# A nanobody against a phage head-tail adapter protein

The target is a phage head-tail adapter protein from Micrococcales, possibly a single domain of it.

Target sequence: MLPSLMRQSFTRLRAPLVDDGHDNETQDWSKAQALEISNCLITPGATDEVIANRNGVLIQFTVHAPAGADVQALDRAIYQGVEYEIDGEPERWDTGVLDHTVIYLKKWRG

Starting nanobody, numbered sequentially along the chain: QVQLQESGGGLVQPGGSLRLSCAASGRTSSYHLDSWFRQAPGKEREFVATAMWEYGFTFYADSVQGRFTVSRDNAKNTVYLQMNSLKPEDTAVYYCAIIQIRRGGLLPDYWGQGTQVTVSS

Structure prediction before any mutation:
Amino acid sequence: MLPSLMRQSFTRLRAPLVDDGHDNETQDWSKAQALEISNCLITPGATDEVIANRNGVLIQFTVHAPAGADVQALDRAIYQGVEYEIDGEPERWDTGVLDHTVIYLKKWRG
Amino acid sequence: QVQLQESGGGLVQPGGSLRLSCAASGRTSSYHLDSWFRQAPGKEREFVATAMWEYGFTFYADSVQGRFTVSRDNAKNTVYLQMNSLKPEDTAVYYCAIIQIRRGGLLPDYWGQGTQVTVSS
């Protein structure tokens, strides 16, 4: 029954890291690769517990993605035509019944 | 503890309309989904519609998009499912449910008893 609810998707963007030769790595967004992450439930906001643990960072969406979703903290997401950053490392939950990945999306802040 | 009670089911001809009601008692968390599911004979229970009222968020199964609308009457603590342009494939027992969103889990916490909707020519 929950699989029938998990029918949304977003686009993950990943820029390769390049070494500048001075102990720095930077993202080369000119070479970013897109991957569609399907079978998600994407809800606005986050629980108060999540927000408190992130020093008040405004989470725009909480993504419940399939187990093993290919998403990392340095990736970006496109959802409904808008680009978001990912807050923290994706959380990997092994519940045995509905294993899944939780990803928090935040807006760019200047 | 939350208790949910559906009403408004019945027999209707194709193209007709029905409005289902889900009266709730008790308290829920502030971060939850008020949801509708349905189960047709011989099939698994499937998602129909959901809402987070405080965020203005709604989401519908593709099969009902544009025909069904979820709404809430705050004064009556009641959630509604308006079903228009009904088709025989909408025949099912309809359940309301509350999903309290928490880390590590998305299973529905509370279910109503179900109300039968039959669309037959």

Every structure here, and every gain, loss or tie, is computed rather than measured.

## Arg103 in CDR3 and the CDR2 phenylalanines

The starting nanobody is the initial template, the best design so far against which a mutant is compared. The first edit, Arg103→Tyr, replaces a CDR3 arginine that forms a salt bridge with target Glu91 and leans on target Trp93. The mutant scores below the template. Tyrosine still reaches Trp93 and also meets target Glu49, but it offers these acidic surroundings no positive charge, which may contribute to the loss.

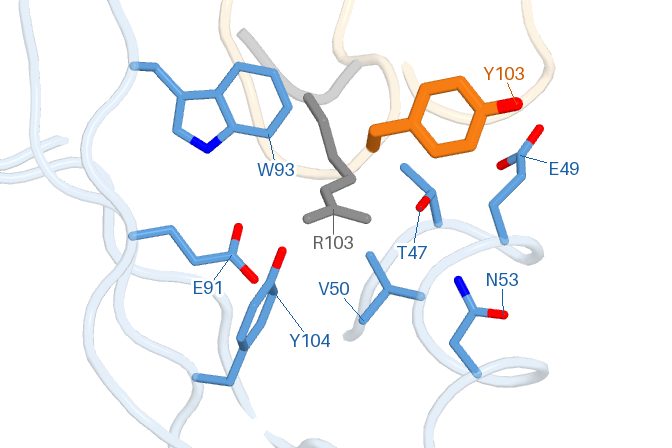
Arg103→Tyr, with the old side chain in gray, the new one in orange, and target residues including Glu49, Glu91 and Trp93 in blue. Dashes in these pictures mark polar contacts in a single prediction; the text follows the consensus of the predictions, so the two can differ.

Phe57→Tyr adds a hydroxyl to a CDR2 ring that rests on target Pro44. The edit is predicted to be tolerated, without a gain, and the template stays. Tyrosine keeps Pro44, touches target Thr43, and hydrogen-bonds to target Gln8 and the Ile42 backbone. These bonds may only repay the cost of taking the polar groups out of water.

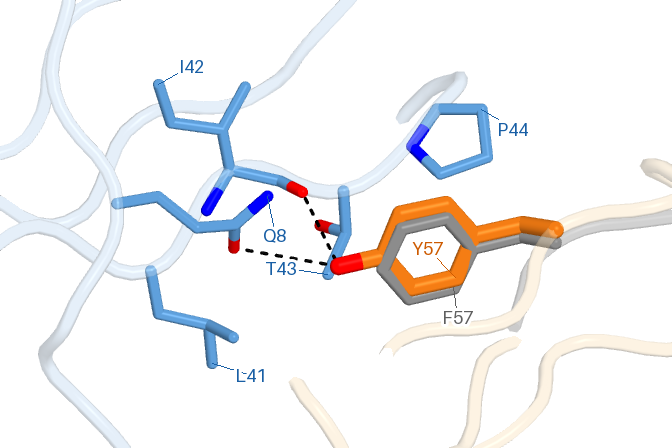
Phe57→Tyr beside target Gln8, Ile42, Thr43 and Pro44.

Phe59→Ser changes the CDR2 residue lying against target Gln8. This mutant scores far below the template. It cannot be placed reliably on the target, so there are no new contacts to read; serine is plausibly too small and polar to stand in for the ring.

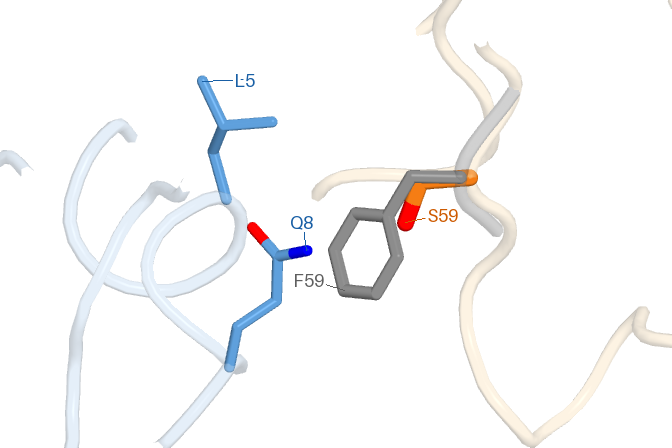
Phe59→Ser with target Leu5 and Gln8.

Phe59→Met swaps the same ring on target Gln8 for a flexible nonpolar chain. The mutant outperforms the template in silico and takes its place. Methionine keeps the Gln8 contact, while target Arg7 gains packing from binder Phe47 and a salt bridge from binder Asp62. Some contact with target Met1 and Leu2 is lost, but the pliable side chain may let its neighbours settle more comfortably.

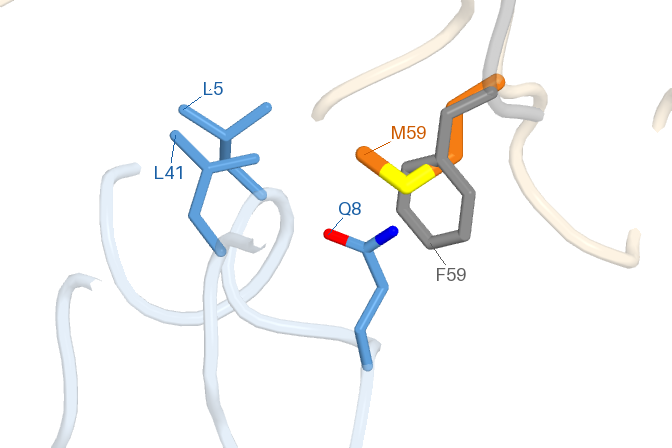
Phe59→Met among target Leu5, Gln8 and Leu41.

## Along the CDR3 loop

With Met59 carried forward, the next edit is Arg103→Gln. In this template the arginine pairs with target Glu91, touches target Val50 and Trp93, and makes backbone hydrogen bonds to Trp93 and His100. The mutant scores level with the template and is not kept. Glutamine hydrogen-bonds to Glu91 and lies against target Val50 and Tyr104. Charge therefore seems dispensable, and a flexible polar chain may simply fit here more readily than tyrosine does.

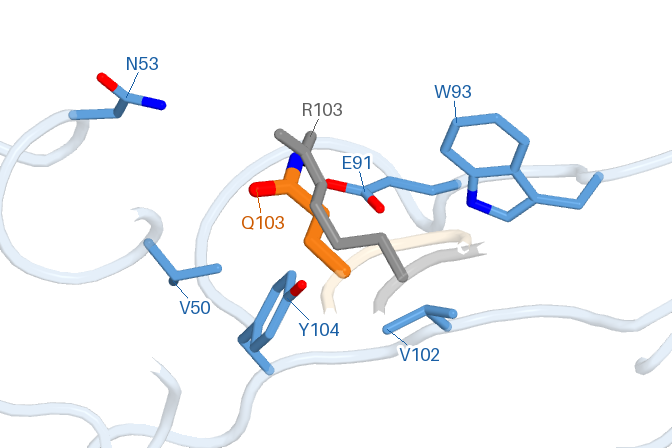
Arg103→Gln near target Val50, Glu91, Trp93 and Tyr104.

Further along CDR3, Pro108→His replaces a proline that touches target Met1. The edit is predicted to be advantageous and joins Met59 in the template. Histidine itself makes no lasting contact with the target. Elsewhere, binder Leu33, Arg45 and Ile99 pick up target Leu41, Met1 and Leu2 respectively, although the salt bridge to target Arg7 goes. The benefit looks indirect, perhaps because removing proline frees the loop to reseat.

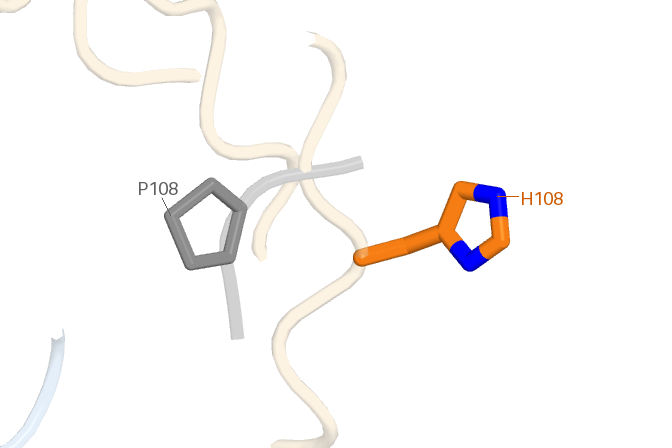
Pro108→His, with the old binder laid onto the new pose and no target residue near enough to draw.

## CDR1 and CDR2 over target Leu41 to Thr47

Tyr55→Ile alters a CDR2 residue that covers target Pro44 and Gly45. In silico, the mutant underperforms. Isoleucine reaches only Pro44, and binder Tyr31 loses its Pro44 packing and its hydrogen bonds to target Thr43 and Gly45. The ring at 55 probably helps hold Tyr31 in position as well as covering the target loop.

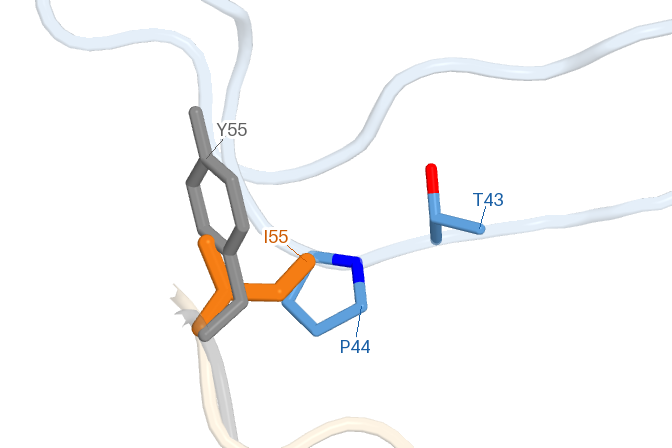
Tyr55→Ile by target Thr43 and Pro44, with the old binder laid onto the new pose.

In CDR1, Leu33→Phe enlarges a side chain that sits on target Leu41 and Thr43. The edit is predicted to be severely damaging. No trustworthy arrangement of the complex emerges, so it is only an inference that the ring is too bulky to lie against this strand.

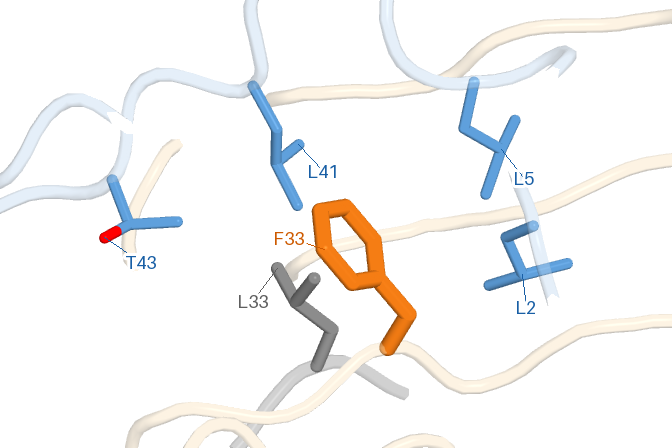
Leu33→Phe with target Leu2, Leu5, Leu41 and Thr43.

Tyr31→Pro replaces a CDR1 tyrosine that runs along target Pro44 to Thr47, hydrogen-bonding to Thr43 and to the backbone of Pro44 and Gly45. The result scores below the template. Proline touches only Thr47. With neither the reach nor the hydroxyl of tyrosine, it leaves those bonds unmade, which likely explains the drop.

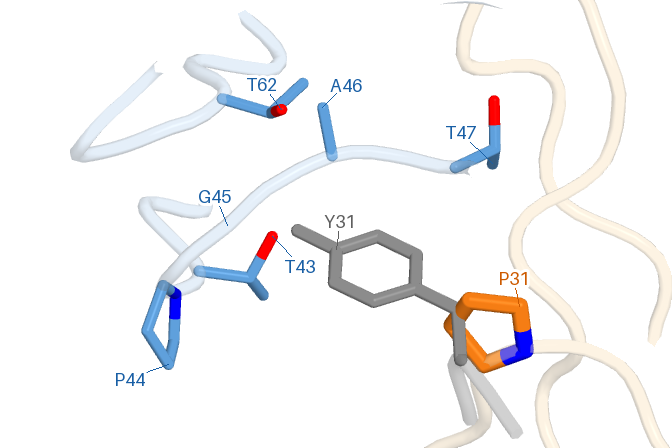
Tyr31→Pro along target Thr43 to Thr47.

## Gly104 in CDR3 and the CDR2 edge

Gly104→Arg adds a long side chain where the binder makes backbone hydrogen bonds to target Trp93 and His100. Mutant and template score about the same, so glycine stays. Arginine keeps the bond to Trp93 and lies against that residue, but the His100 bond disappears, apparently an even trade.

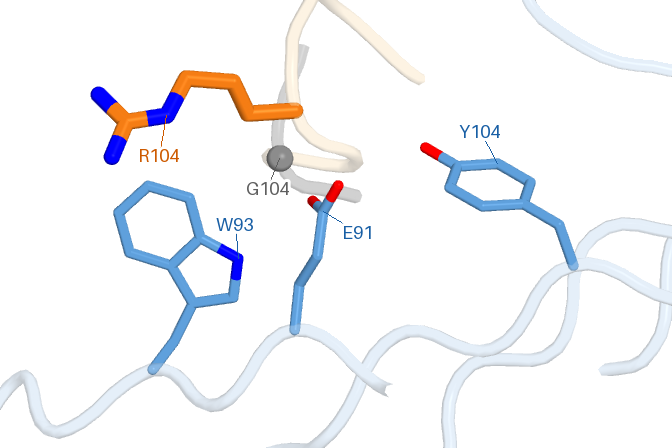
Binder Gly104→Arg near target Glu91, Trp93 and Tyr104.

Met59→Tyr puts a ring back where methionine now touches target Arg7 and Gln8. This mutant underperforms the template in silico. Tyrosine contacts target Leu5 and Gln8, and Arg7 loses its packing with both this position and binder Phe47. As with phenylalanine, a rigid ring seems to suit the spot less well than methionine.

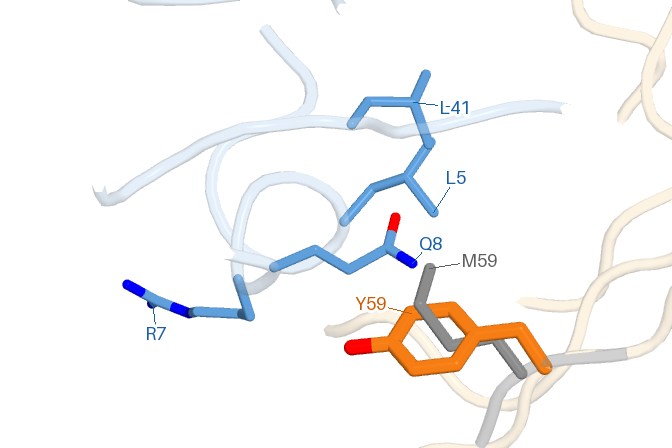
Met59→Tyr among target Leu5, Arg7 and Gln8.

Phe57→Leu trades the ring on target Pro44 for a branched aliphatic chain. The mutant scores far below the template. Leucine only grazes Pro44, and binder Met59 loses target Arg7. Aromatic faces stack well on proline, which would explain why tyrosine is tolerated here and leucine is not.

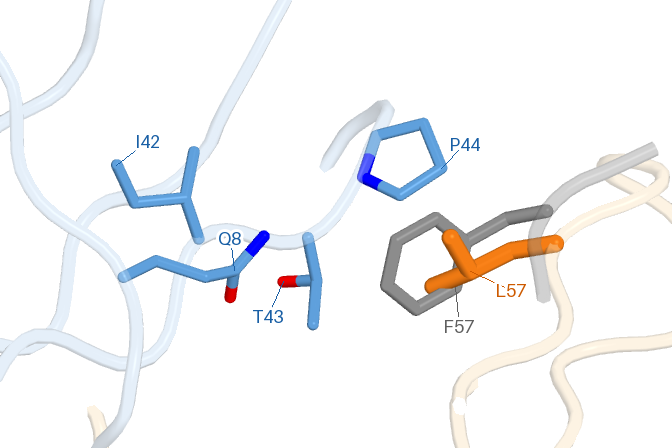
Phe57→Leu beside target Thr43 and Pro44.

Gly104→Ser revisits the glycine whose backbone bonds to target Trp93 and His100. The predicted effect is neutral, and the template is unchanged. Like arginine, serine retains the Trp93 bond, adds packing there and gives up His100. Such different side chains behaving alike suggests that this position works mainly through its backbone.

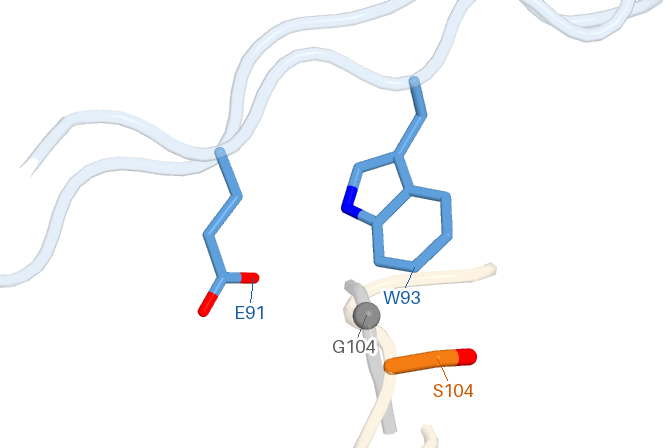
Gly104→Ser near target Glu91 and Trp93.

## CDR1 and the target's N-terminus

Tyr31→Ile puts a branched hydrophobe in place of the tyrosine that packs and hydrogen-bonds along target Thr43 to Thr47. The edit is predicted to be damaging. Isoleucine holds on to Thr47 alone. Binder Tyr55 gains a hydrogen bond to the backbone of target Ala46, but that seems too little to replace the bonds of Tyr31.

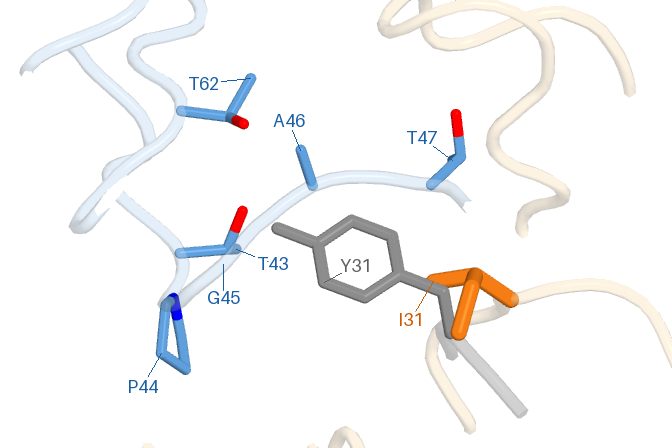
Tyr31→Ile along target Thr43 to Thr47.

Tyr31→Trp offers the same target stretch, Thr43 to Thr47, a larger aromatic. It scores below the template. Tryptophan rests on Ala46 and Thr47 and makes none of tyrosine's hydrogen bonds. Proline, isoleucine and tryptophan all lose those bonds, which points to a hydroxyl held at the right distance as the likely requirement.

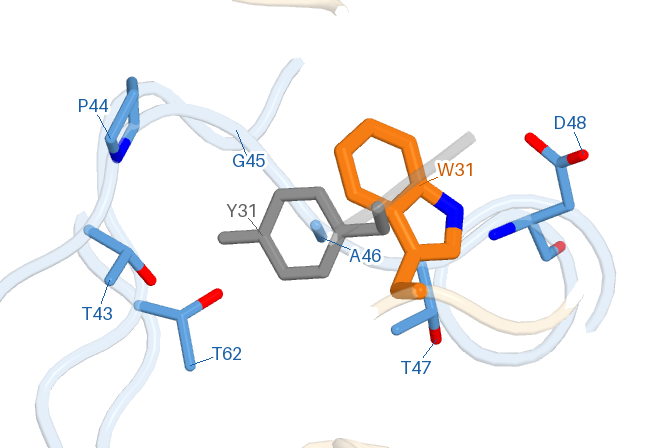
Tyr31→Trp along target Thr43 to Asp48.

Leu33→Ser places a small polar residue where leucine meets target Leu41 and Thr43. In silico it underperforms by a wide margin. The modelled complex is too uncertain to interpret, though serine would probably leave a nonpolar patch uncovered. Taken with phenylalanine, this suggests a site that needs a hydrophobe of about leucine's size.

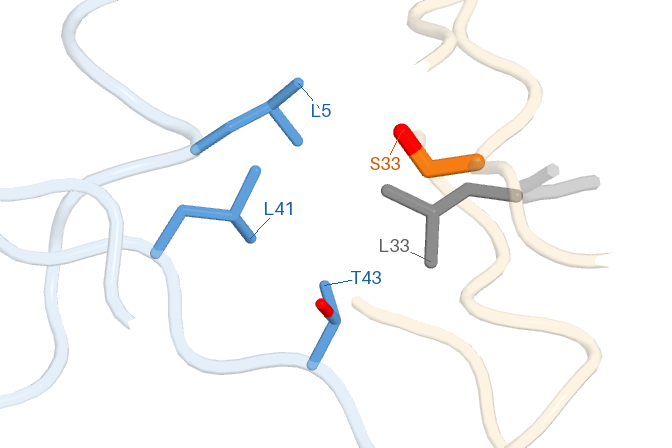
Leu33→Ser with target Leu5, Leu41 and Thr43.

Ile99→Met changes a residue at the base of CDR3 that contacts target Leu2. The mutant scores below the template. Methionine merely brushes target Leu2 and Leu5. In the binder's framework, Phe37 and Trp111 gain Leu2, while Phe37 and Arg45 let go of target Met1. The compact, branched isoleucine may seat the target's N-terminus more snugly.

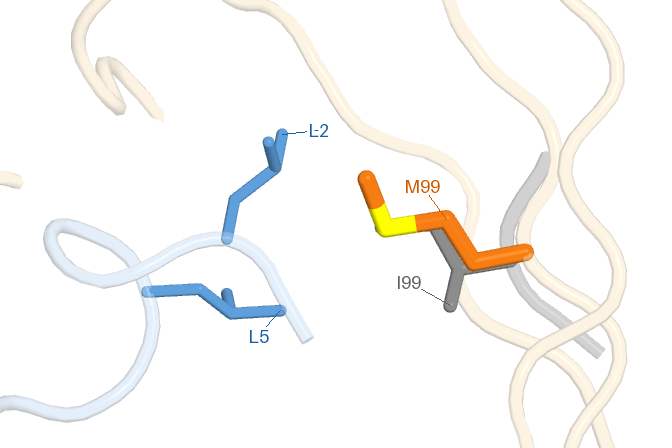
Ile99→Met facing target Leu2 and Leu5.

## The interface as a whole

The best design is Phe59→Met + Pro108→His. It scores far above the starting nanobody, and its interface is predicted with moderate confidence.

Final sequence: QVQLQESGGGLVQPGGSLRLSCAASGRTSSYHLDSWFRQAPGKEREFVATAMWEYGFTMYADSVQGRFTVSRDNAKNTVYLQMNSLKPEDTAVYYCAIIQIRRGGLLHDYWGQGTQVTVSS

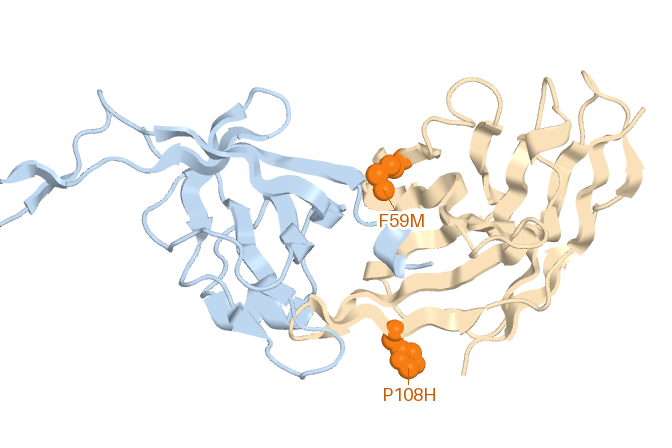
The final complex, with the target pale blue, the binder pale orange, and the Met59 and His108 side chains as orange spheres.

The predictions favor a binder that closely covers target Leu41 to Thr47. That means tyrosine at binder position 31 for its hydrogen bonds, leucine at 33, and aromatic rings at 55 and 57 around target Pro44. Toward the target's N-terminus they favor flexible, nonpolar methionine at 59 against Arg7 and Gln8, and isoleucine at 99 against Leu2. The binder's framework residues Phe37, Arg45, Phe47 and Trp111 also line this end, though no mutant tests them.

Elsewhere in CDR3, histidine is preferred to proline at 108, probably for its effect on the loop. Position 103 accepts arginine or glutamine, and the arginine's partner is not fixed, being target Glu49 in the final model. Position 104 takes glycine, serine or arginine about equally well.

The predictions argue most strongly against phenylalanine or serine at 33, leucine at 57 and serine at 59. They also disfavor proline, isoleucine or tryptophan at 31, isoleucine at 55, tyrosine at 59 or 103, and methionine at 99.